The starting design is a 64-residue minibinder that lays its first and third helices against a helical region of a CARD domain-containing protein from Unionidae. Every structure and outcome here comes from computation, with nothing measured.

Target: MADRLPSNTVRKLVNHWGTITQNLQLNDIVGFMISDGTFTKEELAKIKRLPTSRGTEEFLYLLTKKPSRVFNSFLEALRNSNYNDIADIFDESMGLEDNGDDRQAHVFLSEQHHKMYYLQQENEMLRDEIEILMNRFRLVEEGAGKEASAIITTDMAHLARENEELKEEVRELRKKLETSSRKSKSCFLL

Starting design: MPSESDEKRIEFLRKILEVILEAAKRKGVSDEDLERIRRDEKNVKTPRDYLALAFELLDLIEKQ

This is the structural model for those sequences.
């Protein structure tokens, strides 16, 4: 059946991926999507098990595999839930068309790369400061330091996992920027 | 709007601050200082500001 998403729609999803995952609260639109029968219970369960931003990424990935009518239901859910700014990305009349505009793609990818870089730096700084705090607290109160250390160990595992995910995303964005730079020959990136 | 990571960081920092507050009481930090720390905690919005408050509390304990 030749009803899968047009390639320019998939390119728009990819080019705006970070903006959508950062700004879309999936719970706002899930009720509409469920009533429309466009996602299975198992698909939604997989999404709900993930952290919020990763759940949104899994949802967008599944959208790229589904028929165009499911994407149209997604657009309707966005407009019904006051996400017109996201829905407008896919409206050709709004001038956000991704066809052949490498400069817009470069700006968007550069913004995502910059954002991921600062998240990595913030996580590193928080980890270092928490470690300093805990070392001082252990000197003052040995017993309570053990309890606080257990809390920090859990948080450090979360930060480490988030950093590995961010590193992978930065690597992929950097590859996209290199490809676009070769095409445009006039790219200036930070 | 705080990220999911920020909300989790704040939650565990709140638990750490509570442990330090209990230790501060045992170490003789005044009730006036402890109450000020608790008031300031209610106005804290970021993980960095929570850490600053925890460091201030440790400074108070170390003066005992």

Target residues named below are all numbered above 100; lower numbers belong to the binder. On helix 1, F12, L13, I16, V19 and I20 cover a hydrophobic stretch that includes I130, L133, F137, I151 and I152. On helix 3, L51, A54, F55 and L58 gather around I130 and L133, while D59 and E62 form salt bridges with R136. This design is the first reference, the best so far, against which a mutant is judged.

## Mutant 1: both binding helices

R9Q, F12L, I20M and I61M together are superior by the score. Q9 keeps the hydrogen bond to N123 but gives up arginine's salt bridge with E162. L12 trades I130 and I151 for I152, M20 stays on L133 and F137, and M61 reaches F137 as well as V140. Flexible methionines may fit this hydrophobic surface well, though no swap is isolated. All four enter the reference.

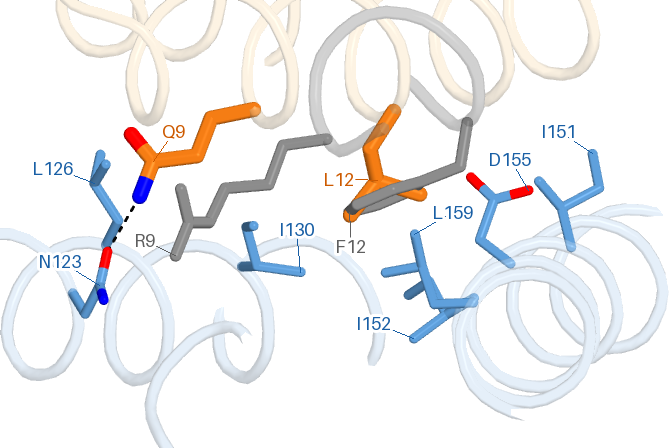
F12L and R9Q near N123, L126, I152 and D155, with old side chains gray, new ones orange and target residues blue. These views use one predicted model apiece and draw its polar contacts as dashes; some don't hold up in repeat predictions, and the text doesn't count them.

## Mutant 2: two charged residues

With K15I and E62Q, the binder is predicted to bind more weakly. Both swaps remove a salt bridge: I15 leaves D155 and I151, and neutral Q62 loses R136 while staying on V140. The pose also shifts. The lost charge pairs are a plausible cause, and the reference stands.

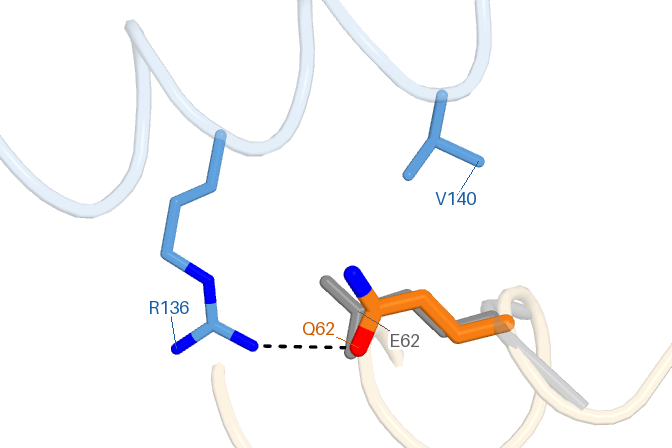
E62Q beside R136 and V140, with the old binder laid onto the new pose.

## Mutant 3: positions 15 and 54

The pair K15H and A54R is far inferior by the score and yields no reliable pose. A54 sits against L133 in the reference, where a long, charged arginine probably cannot fit. Histidine is also a poor stand-in for lysine's charge opposite D155. Neither is kept.

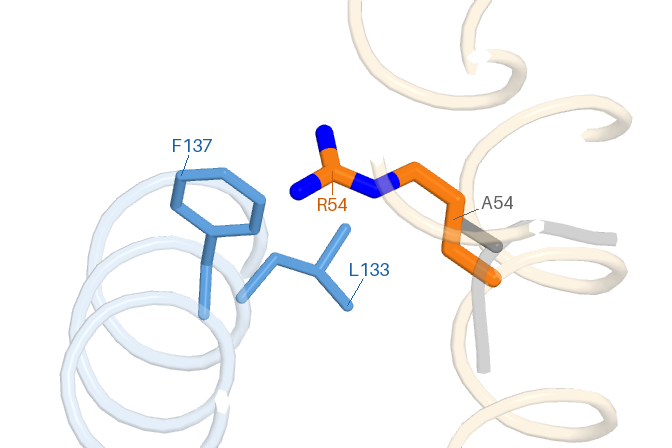
A54R with L133 and F137.

## Mutant 4: positions 15 and 58

K15A with L58I leaves the score about level, so the reference stays. A15 still touches I151 without the D155 salt bridge, suggesting that this bridge is dispensable here. I58 keeps leucine's partners, L133, R136 and F137, and adds V140.

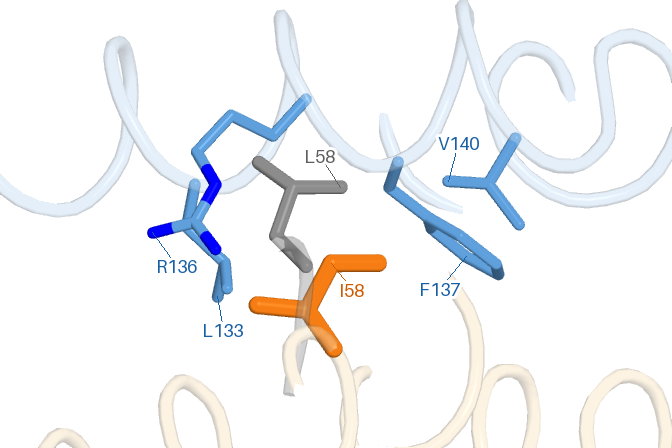
L58I among L133, R136, F137 and V140.

## Mutant 5: four interface positions

Combining L12F, K27S, P47S and R48Y gives weaker predicted binding. F12 exchanges D155 for M156, and the short S27 only grazes E141, which lysine lay against. S47 stays on L126, and Y48 gains packing with E122 and L126. The contacts single out no culprit, and the set is dropped.

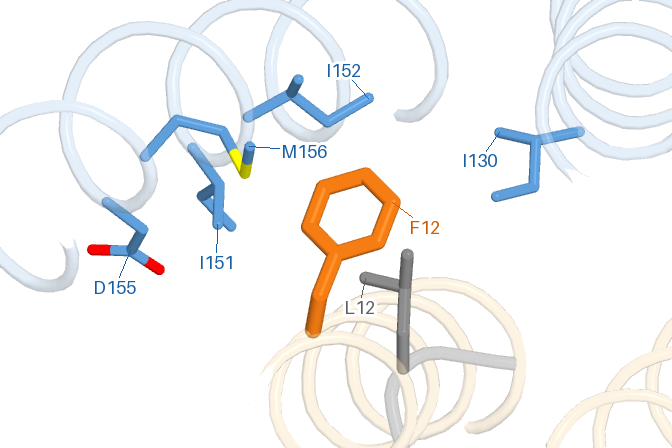
L12F near I152, D155 and M156.

## Mutant 6: positions 5 and 51

S5T plus L51W is far inferior by the score, and no placement on the target is trustworthy. S5 hardly reaches the target, whereas L51 rests on E129. Tryptophan's large rings may crowd that contact, making L51W the likelier problem. The reference is unchanged.

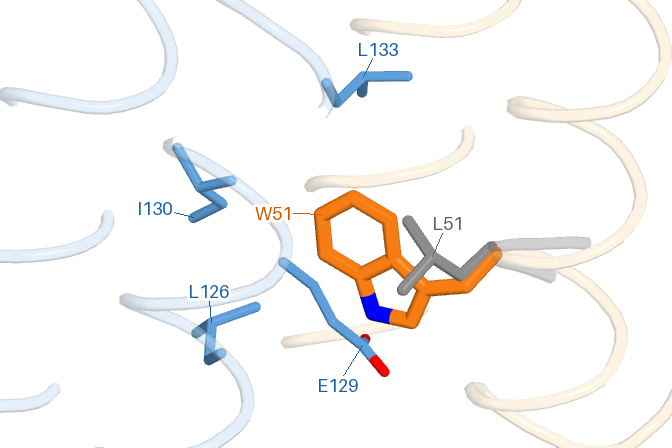
L51W with L126, E129, I130 and L133.

## Mutant 7: two sites on helix 1

Predicted binding is much weaker with Q9R and A23L, and the pose becomes uncertain. Q9 hydrogen-bonds to N123, but so did arginine in the starting design. Suspicion therefore falls on position 23, where alanine lies against F137 and E141 and leucine may lack room. Both swaps are discarded.

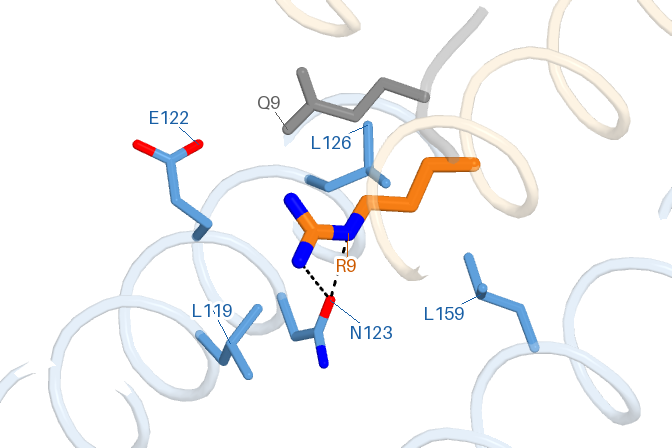
Q9R near N123, L126 and L159.

## Mutant 8: an extra carbon at two sites

V19I and D59E make a mutant that is predicted to bind more tightly. I19 retains F137, A144 and E147, and its added carbon brings A148 within reach. E59 loses aspartate's salt bridge and only brushes R136. The added packing could explain the gain, but the two effects are not separated. This becomes the reference.

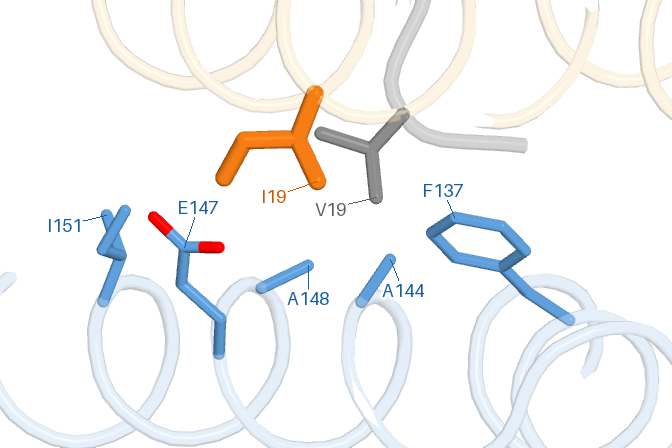
V19I among F137, A144, E147 and A148.

## Mutant 9: positions 5 and 20

The score is essentially unmoved by S5A and M20Q. Position 5 remains marginal, while Q20 holds F137 but lets go of L133, and K15 loses its bridge to D155. Position 20 seems to tolerate a polar chain of methionine's length. The reference keeps S5 and M20.

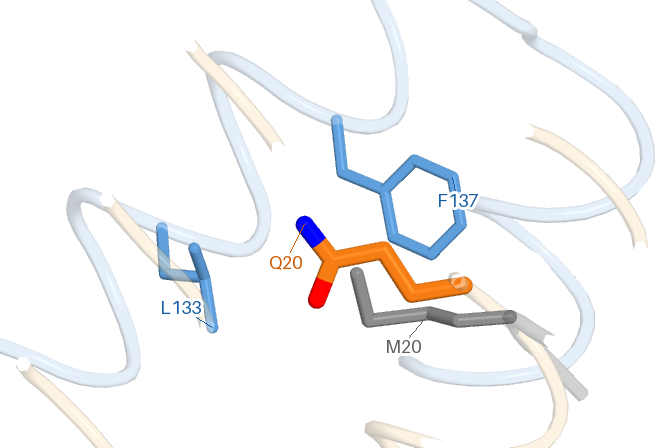
M20Q beside L133 and F137.

## Mutant 10: all shorter or more polar

E7D, R26E, A54S and L58A are together far inferior by the score, with no dependable pose. E7 has no steady target contact, but R26E puts a negative charge where arginine paired with E141. S54 brings a hydroxyl to the L133 contact, and A58 removes most of a side chain covering L133 and F137. Any of these three could hurt, and nothing carries forward.

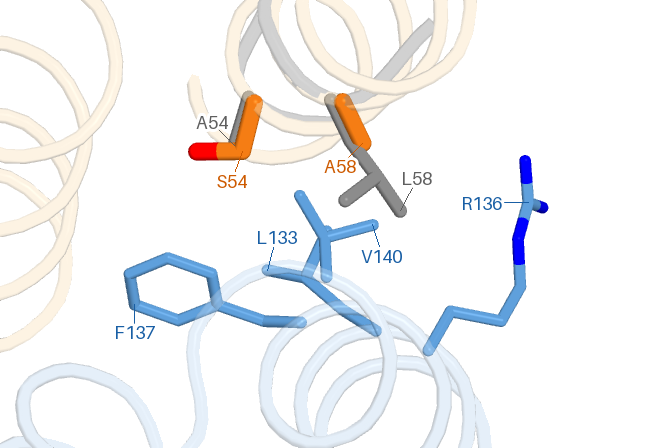
L58A and A54S near L133, R136 and F137, with the mutant laid onto the reference pose.

## Mutant 11: three tyrosines and a glutamate

A mutant carrying K15Y, L58E, M61Y and E62Y is predicted to bind far more weakly and cannot be placed with confidence. E58 puts a charge at the hydrophobic L133 and F137 contact. The tyrosines replace the partners of D155 and R136 and add bulk near V140. Buried charge and crowding are both plausible causes. The reference holds.

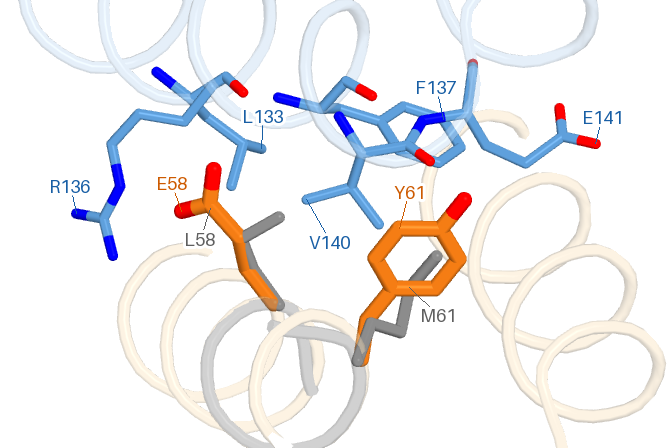
L58E and M61Y near L133, F137 and V140, with the mutant laid onto the reference pose.

## Mutant 12: branched side chains on helix 1

L13I with I19V is far superior by the score. Locally there is less contact: I13 only skims L126 and I130, and V19 drops E147 while keeping F137, A144 and A148. Nearby, however, Q9 gains L159, L12 gains I130 and I16 gains L133, suggesting that helix 1 seats better as a whole. Both swaps enter the reference, returning position 19 to valine.

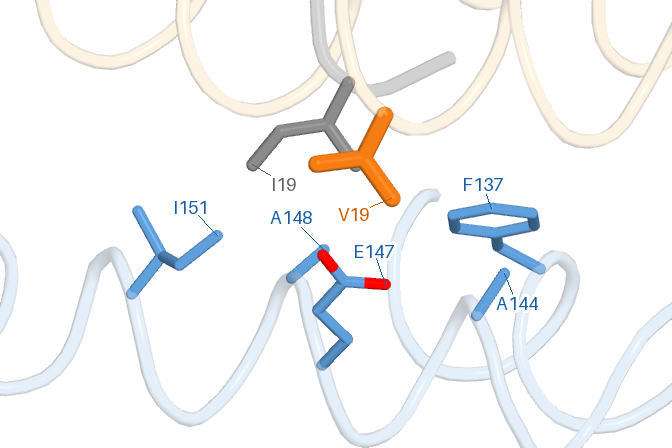
I19V among F137, A144, E147 and A148.

## Mutant 13: positions 5 and 41

S5Q and E41V make no appreciable difference to the score. Q5 hydrogen-bonds to the backbone of L119 and K8 pairs with E162, while Q9 loses L159. Position 41, on helix 2, has no steady target contact either way. New polar contacts at the rim may be worth little because they compete with water. Neither swap is adopted.

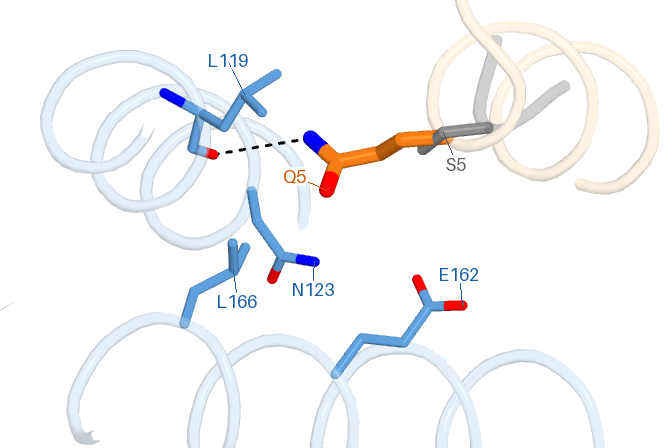
S5Q near L119, N123 and E162.

## Mutant 14: position 23 and helix 3

The set A23G, R48L, L58F and E59D is far inferior by the score and has no convincing pose. Glycine removes the methyl touching F137 and can destabilize a helix. L48 cannot replace arginine's bridge to E122, and F58 may overfill the space by L133 and F137. D59, present in earlier references, is the least suspect. The reference remains.

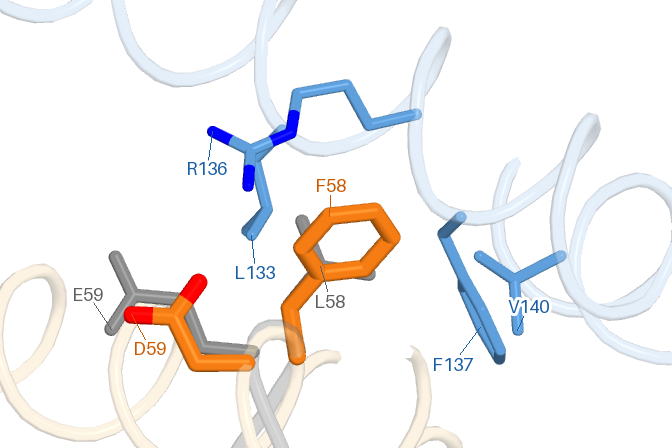
L58F and E59D near L133, R136 and F137, with the mutant laid onto the reference pose.

## Mutant 15: positions 19 and 48

V19I paired with R48W is predicted to bind more weakly and is set aside. This time I19 reaches nothing beyond valine's partners. W48 trades the E122 salt bridge for a hydrogen bond and spreads over M125, L126 and E129. Meanwhile L12 loses I130 and I16 loses L133, two contacts gained in mutant 12, which may outweigh tryptophan's broader footprint.

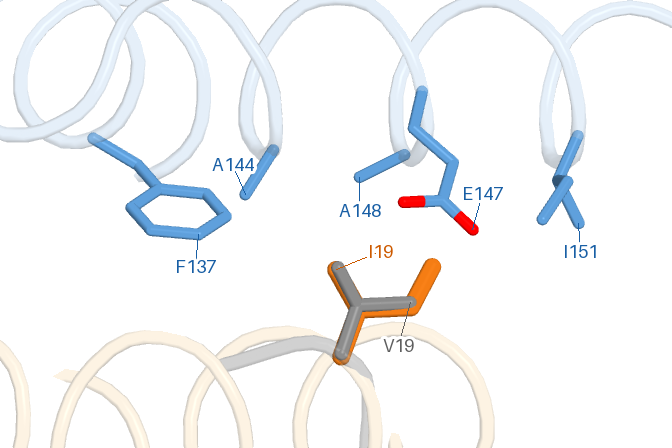
V19I near F137, A144 and A148, with the old binder laid onto the new pose.

## Mutant 16: the ends of the interface

S5K, K27H, L58I and E62K lead to much weaker predicted binding. K5 finds no steady partner, and H27 loses lysine's hydrogen bond to the V140 backbone. K62 replaces the R136 salt bridge with a like charge, which is probably unfavorable. Both I58 and I16 come away from L133. All four swaps are rejected.

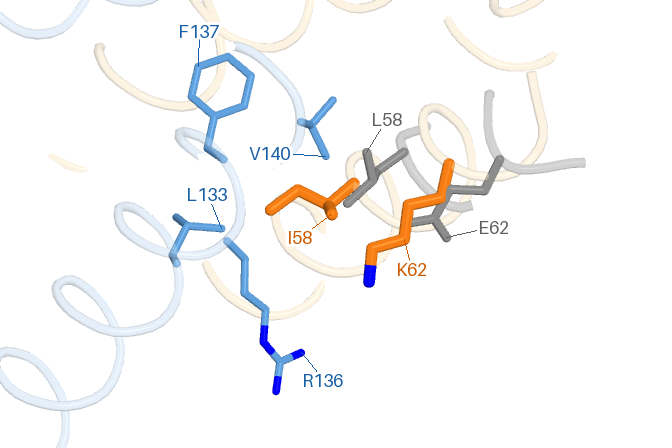
L58I and E62K near L133, R136 and V140.

## Mutant 17: positions 13 and 58

I13M with L58I is far inferior by the score, leaving the reference in place. M13 settles on I130, but L12 loses that residue and Q9 loses L126 and L159. I58 makes the same contacts as in mutant 4, where the score held level. That points tentatively to methionine unseating helix 1.

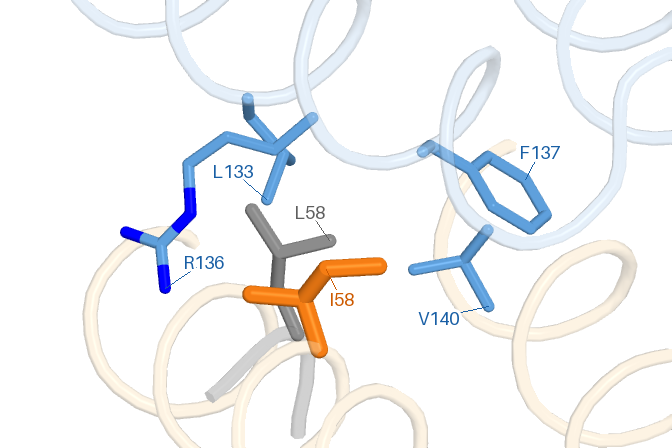
L58I with L133, R136, F137 and V140.

## The final design

Mutant 12 is the best overall, far superior to the start by the score and with a confidently predicted interface. It carries R9Q, F12L, L13I, I20M, D59E and I61M.

Final design: MPSESDEKQIELIRKILEVMLEAAKRKGVSDEDLERIRRDEKNVKTPRDYLALAFELLELMEKQ

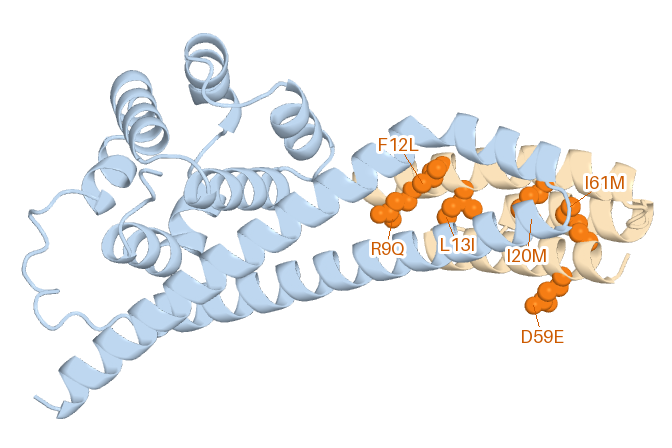
The whole final complex, with the target pale blue, the binder pale orange and side chains that differ from the start as orange spheres.

The predictions favor aliphatic side chains over the target's hydrophobic stretch: L12 and I16 around I130, L133 and I152, V19 on F137, A144 and A148, and L51, L58 and M61 running from I130 to V140. F55 adds an aromatic contact with I132 and L133. Isoleucine at 13 accompanies the best seating of helix 1 despite touching little itself, and alanine appears to suit the close contacts at 23 and 54.

Around this core, the predictions favor keeping Q9 by L126 and L159, K27 at the V140 backbone, R48 opposite E122 and E62 opposite R136. Positions 5 and 20 look more forgiving, as does the K15 salt bridge. Although swaps were only tested in groups, the predictions argue against bulk at 23, 51 and 54, a tiny, charged or aromatic residue at 58, and loss of the negative charge at 62.